Interviewer: The target is the addiction module toxin RelE from Candidatus Taylorbacteria: MEYKIVPTKTFERTLKKLDRAVAKRALAKINKLRNNTGEIIRLHFTPKGLEGLYKYKIGEWRVLLWLDESKKEITLYRVGHRKEIYRNL

The starting binder is a nanobody, numbered sequentially along its chain: DVQLQESGGGLVQAGGSLRLSCAASGSISSLALVGWWRQAPGKEREFVARILGSRSPLLADSVKGRFTISIDSAENTLALQMNRLKPEDTAVYYCFALTEPFYWGQGTQVTVSS

The two are predicted to dock like this:
């Protein structure tokens, strides 16, 4: 029951803004979502069009993502610092 | 600034079909999310169908088995094929694209007569 991780171009752009060491740690943690989605938390409030986002905590950093349980897919939307990741949501 | 233009709406009898199209000024296949939402009179805009990461379609339960969403990369359009239409499907249908920032189309009216 392994999830497929699908990065978006938005996620790739935000990942490139991270310090290299942080980006490597974030990718390692994200890879664990393939086999364990128990630590992601559904966002309660999102704009119309962006329904269903989850957050995944990595230290002071957050990954926003969508989860499709029926297809076993995780779509990565953004990564960033907890103080900034929710801007424009 | 991305422009979205819906087409294909109209009046159709219950049980009929319509195909909606959304043309975009930028590449649809590179977007994190594209999709269709609809708004019936007196109701909030609601989700119909979306494609995440240009590959993962998701449809609302109320339209599963009747509607299909797809991207035509050659024409750079997002399509919604609507079959077995019901009066309850009557609404303005909006195209949505997540291009940072996100954009809504102007909407196209779909009216299903009984």
């Amino acid at each position: 029951m392994e999830y497929k991780i699908v990065p978006t171009k938005t996620f790739e752009r935000t990942l490139k803004k991270l310090d290299r060491a942080v980006a490597k740690r974030a990718l390692a943690k994200i890879n664990k979502l393939r086999n364990n989605t128990g630590e992601i938390i559904r966002l309660h409030f999102t704009p119309k069009g962006l329904e269903g986002l989850y957050k995944y905590k990595i230290g002071e950093w957050r990954v926003l993502l969508w989860l499709d349980e029926s297809k076993k897919e995780i779509t990565l939307y953004r990564v960033g610092h907890r103080k900034e990741i929710y801007r424009n949501l | 600034d991305v422009q979205l233009q819906e087409s294909g709406g109209g009046l159709v009898q219950a049980g009929g079909s319509l195909r909606l199209s959304c043309a975009a000024s930028g590449s649809i296949s590179s977007l994190a999310l594209v999709g269709w939402w609809r708004q019936a009179p007196g109701k909030e805009r609601e989700f119909v169908a979306r494609i995440l990461g240009s590959r993962s379609p998701l449809l609302a339960d109320s339209v599963k088995g009747r509607f299909t969403i797809s991207i035509d990369s050659a024409e750079n359009t997002l399509a919604l094929q609507m079959n077995r239409l019901k009066p309850e499907d009557t609404a303005v249908y909006y195209c949505f694209a997540l291009t940072e920032p996100f954009y809504w189309g102007q909407g196209t009216q779909v009216t299903v007569s009984s």

Where do they meet?

Designer: The binder's CDRs cover the target's strand residues W66, E73, T75 and Y77 and reach a helix at K9 and T10. Its framework meets the target's K48–E51 loop. All structures here are models, and every verdict on binding is a prediction drawn from them.

Interviewer: Give me a call on S30→D + R50→L + L58→I: keep, cut, or indifferent?

Designer: Cut; predicted binding falls sharply, with no reliable pose. In CDR2, leucine cannot replace R50's hydrogen bond to the target's E51 backbone, though any of the three mutations could contribute.

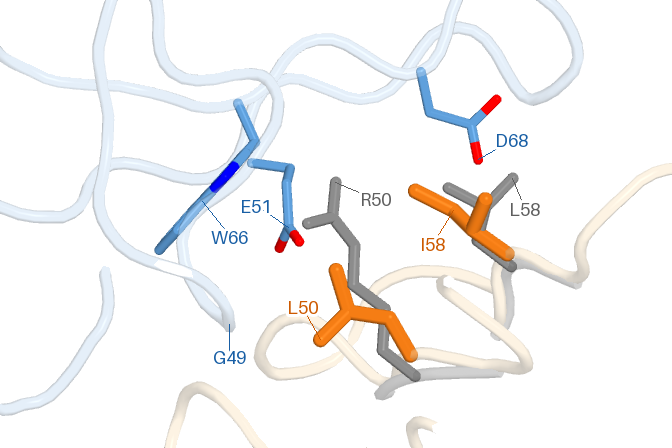
R50→L + L58→I on the earlier pose near target E51 and W66, with old side chains gray, new ones orange and target residues blue. These views use one predicted model apiece and draw its polar contacts as dashes; the text goes by what most predictions agree on, which may be fewer bonds.

Interviewer: Does L52→F sacrifice binding strength?

Designer: Yes, heavily, by prediction, and no clear pose emerges. This CDR2 leucine rests against target W66 and T75, where a rigid ring may not fit.

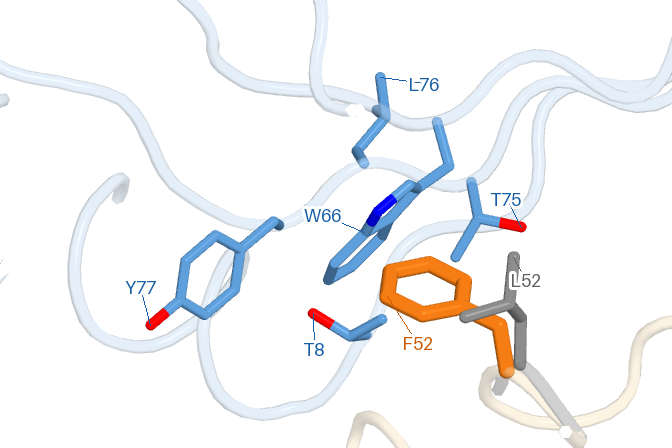
L52→F on the earlier pose, beside target W66 and T75.

Interviewer: Up, down, or flat: binding after G53→N?

Designer: Up, in the model, so this becomes the working design. The CDR2 glycine only grazes target T8 and T75. Asparagine reaches T75 with a hydrogen bond, plausibly explaining the gain.

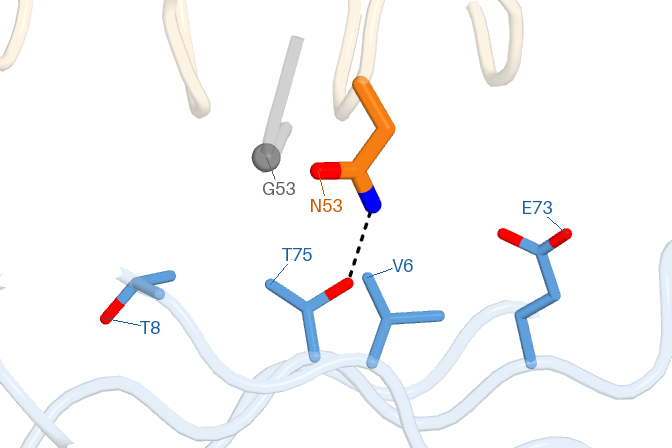
G53→N beside target T8 and T75.

Interviewer: Imagine the working design with L33→F + L52→I + F96→W. How would its affinity compare?

Designer: Far lower, the prediction says, with no dependable pose. Binder L33 and L52 lie against target W66, and F96 against G49. Two larger rings and a shifted branch may crowd those surfaces.

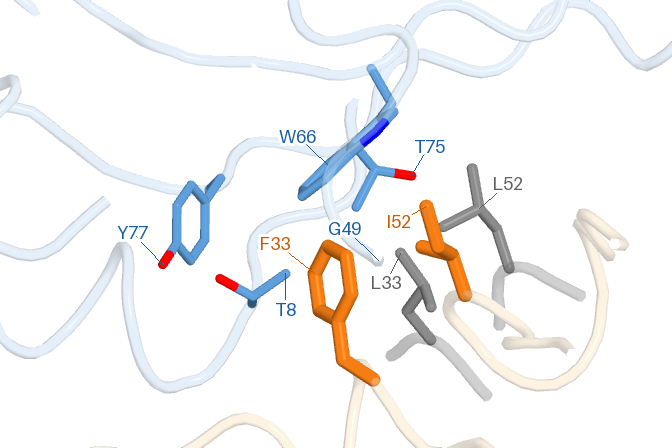
L33→F + L52→I near target W66 and T75.

Interviewer: Good or bad for binding: L52→I + R55→Y + F96→K?

Designer: Very bad, as modelled. Isoleucine still touches target W66, but tyrosine gives up CDR2 R55's salt bridge to target E73, and lysine loses F96's packing on G49. The binder shifts, also losing framework contacts with target K48 and E51.

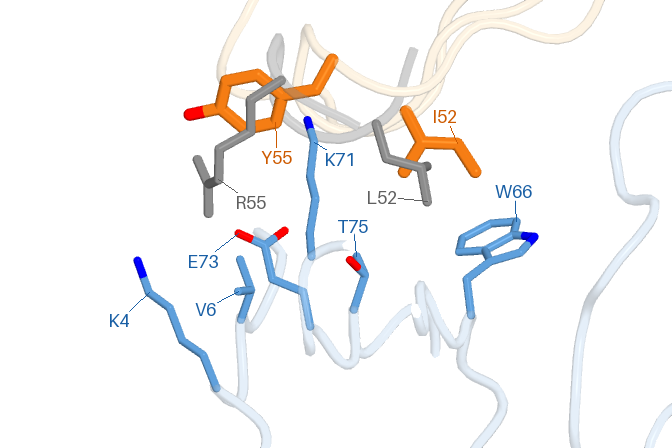
R55→Y + L52→I near target W66, K71 and E73.

Interviewer: Suppose L33→E + R55→G + S56→N were introduced. What would happen?

Designer: Binding would probably weaken greatly; the pose is unresolved. Glutamate brings charge to a hydrophobic contact with target W66, and glycine removes the bridge to E73. Binder S56 normally hydrogen-bonds to target D68, but its mutation cannot be judged separately.

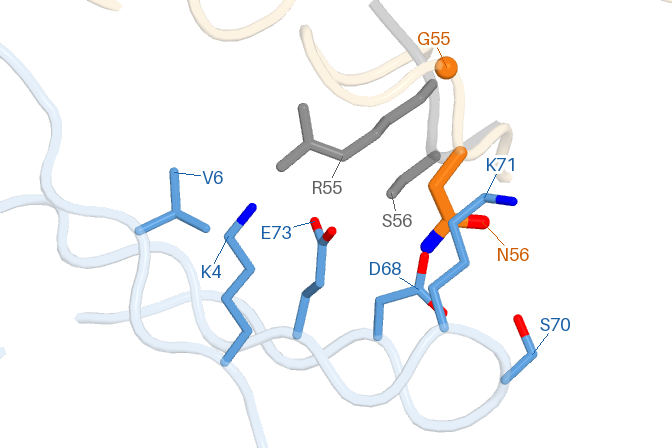
R55→G + S56→N on the earlier pose, near target D68, K71 and E73.

Interviewer: Keep, cut, or indifferent on P101→R?

Designer: Cut; predicted binding worsens. Neither residue steadily touches the target, yet binder W37 loses its hold on target G49 and E51. Removing proline may loosen CDR3, but that is a guess.

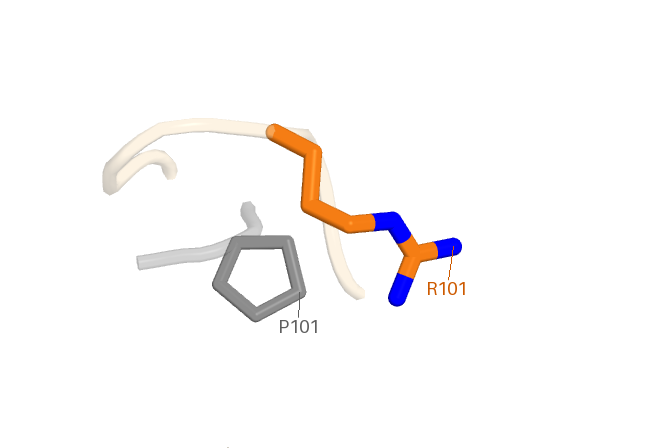
P101→R, with no target residue close enough to draw.

Interviewer: Does R55→W cost binding strength?

Designer: Yes, a great deal is predicted lost, and the pose is uncertain. Despite the like charge of target K4 nearby, arginine pairs with E73 and hydrogen-bonds to K71 through a backbone atom. Neutral, bulky tryptophan cannot supply that charge pairing.

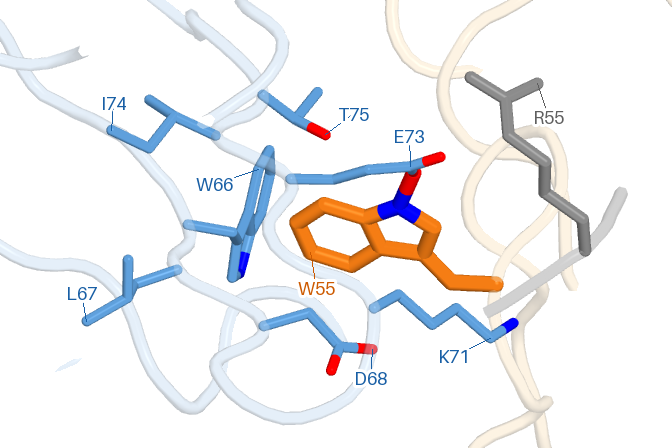
R55→W near target K71 and E73.

Interviewer: Up, down, or flat after L98→Y?

Designer: Far down, computationally. This CDR3 leucine nestles against target W66 and Y77. Tyrosine instead meets G49 and L50 and hydrogen-bonds to the K48 backbone as the binder shifts. The ring seems too large for leucine's place.

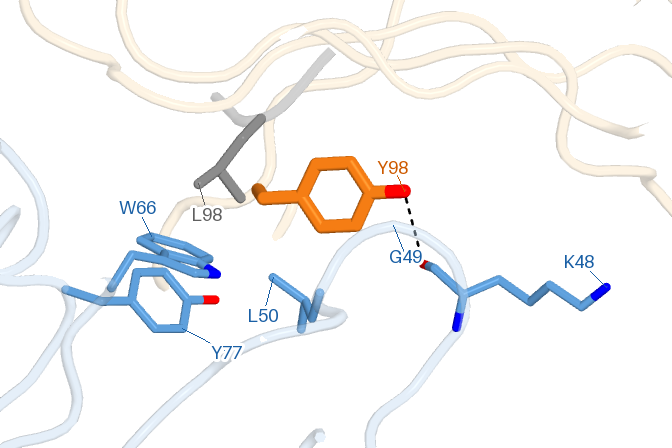
L98→Y among target K48, L50, W66 and Y77.

Interviewer: Imagine R50→V + N53→V + L98→F. How would affinity compare?

Designer: Much lower is expected, with no trustworthy pose. The valine side chains cannot make the hydrogen bonds to target E51 and T75, and another ring occupies binder position 98. Blame cannot be divided among them.

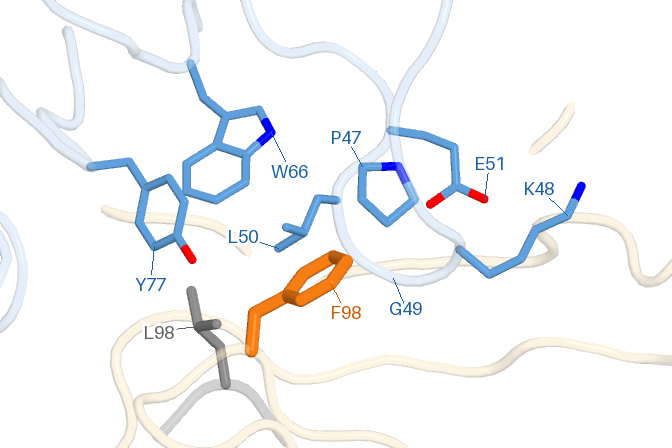
L98→F on the earlier pose, near target L50, W66 and Y77.

Interviewer: Good or bad: L33→M + S56→N + P101→R?

Designer: Very good, by prediction, making this the working design. Flexible methionine stays on target W66, asparagine trades serine's bond to D68 for one to E73, and arginine now touches N88. The binder shifts, bringing its A32 onto target Y77 while losing hydrogen bonds to E51. Since P101→R alone is unfavorable, context evidently matters, and no single mutation earns the credit.

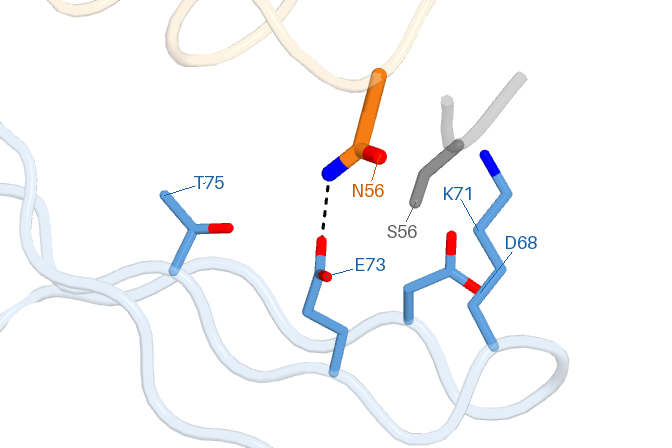
S56→N near target D68, K71 and E73.

Interviewer: Suppose we add S30→D + T99→D + F102→L?

Designer: Binding would likely improve, and all three join the working design. In CDR3, D99 keeps threonine's backbone bond to target Y77, adds a hydrogen bond to T10, and takes over a salt bridge to R13 from binder E100. Its negative charge suits that basic helix. D30 settles against target K9, which serine only brushes, and leucine preserves phenylalanine's contact with target L50.

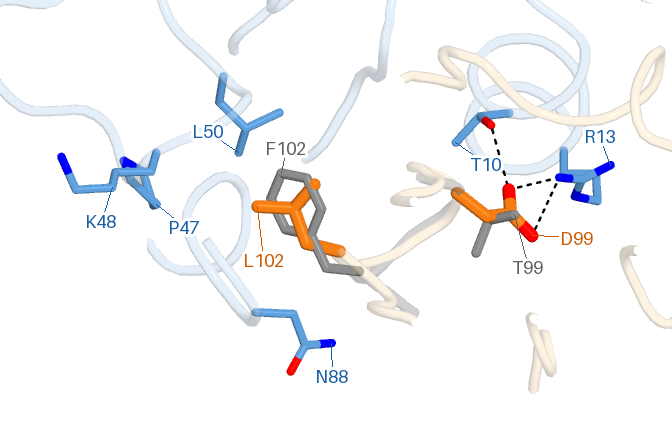
T99→D + F102→L near target T10, R13 and L50.

Interviewer: Your call on D30→S?

Designer: Indifferent; predicted binding is about flat, so D30 stays. Both residues touch target K9, suggesting that the preceding gain comes from the CDR3 mutations.

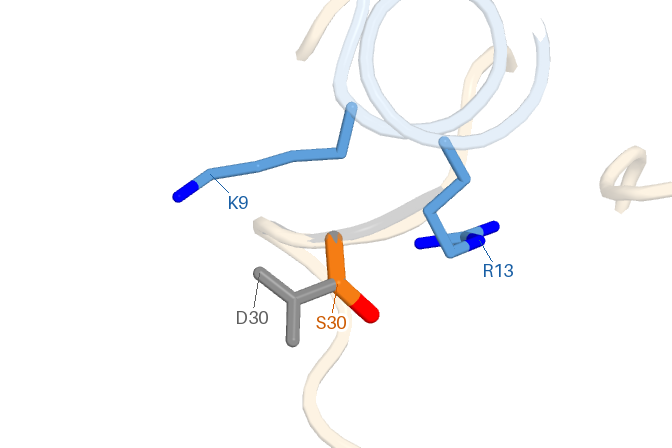
D30→S near target K9 and R13.

Interviewer: Does D30→S + A32→V + S54→A sacrifice strength?

Designer: Yes, severely, in the model. In CDR1, valine adds target W66 to alanine's contacts with T8 and Y77, while binder N53 loses a hydrogen bond to the target's P7 backbone. D30→S alone is neutral and position 54 makes no lasting contact, so I suspect crowding by valine, without excluding S54→A.

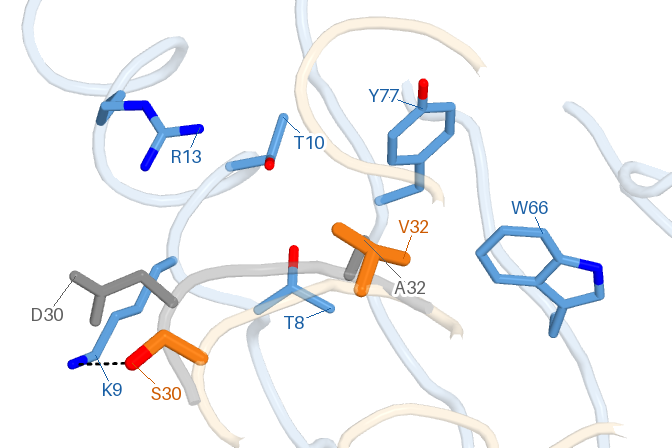
A32→V + D30→S near target T8, K9, W66 and Y77.

Interviewer: Up, down, or flat after A32→L + R55→Y + N56→H?

Designer: Steeply down, as predicted, with no settled pose. Leucine may overfill alanine's space, tyrosine forfeits the salt bridge to target E73, and histidine may disturb asparagine's bonds to K71 and E73.

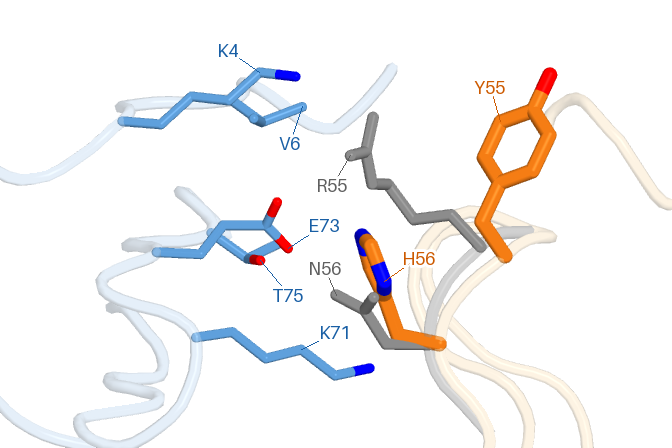
N56→H + R55→Y on the earlier pose, near target K71 and E73.

Interviewer: Imagine N53→E + N56→H + L98→I. How would affinity compare?

Designer: Lower, by prediction. Glutamate bonds to the target's K9 backbone instead of P7's and leaves T75. Histidine merely leans on K71, losing asparagine's hydrogen bonds, and isoleucine loses W66. New salt bridges to target K9 and K48 apparently cannot compensate, especially with D99's bridge to R13 gone.

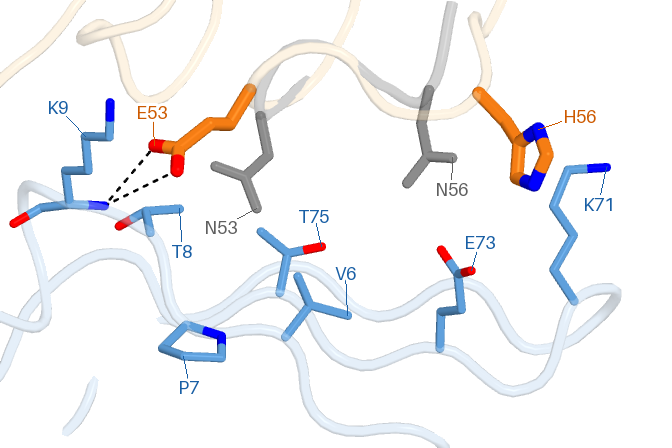
N53→E + N56→H near target P7, K9, K71 and E73.

Interviewer: Which design comes out best?

Designer: The one carrying S30→D + L33→M + G53→N + S56→N + T99→D + P101→R + F102→L, with a confidently modelled interface and far better predicted binding than the start: DVQLQESGGGLVQAGGSLRLSCAASGSISDLAMVGWWRQAPGKEREFVARILNSRNPLLADSVKGRFTISIDSAENTLALQMNRLKPEDTAVYYCFALDERLYWGQGTQVTVSS

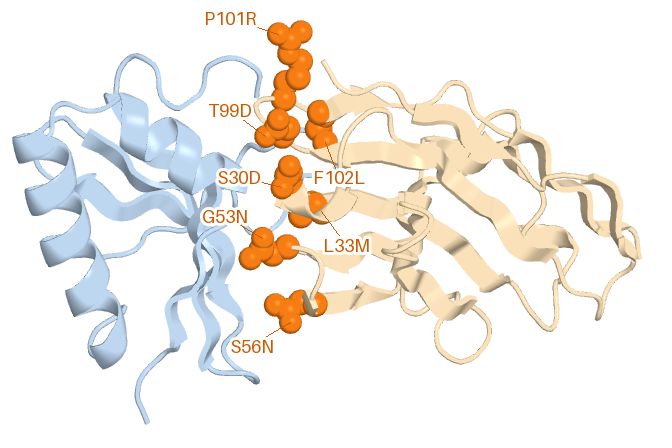
The final complex, target pale blue and binder pale orange, with mutated side chains as orange spheres.

Interviewer: What does this target want from a binder?

Designer: The predictions favor non-aromatic hydrophobic residues around target W66 and Y77: binder M33, L52 and L98, with a small A32 alongside. Around these they favor matched polar groups: N53 by target P7 and T75, R55 and N56 at E73, and D99 at T10 and R13. Binder W37 and L102 cover the target's K48–E51 loop, while position 30 accepts serine or aspartate.

They argue against rings at 52 or 98 and against replacing R55. Enlarging A32 or putting histidine at 56 also looks unfavorable, though those mutations appear only in combinations.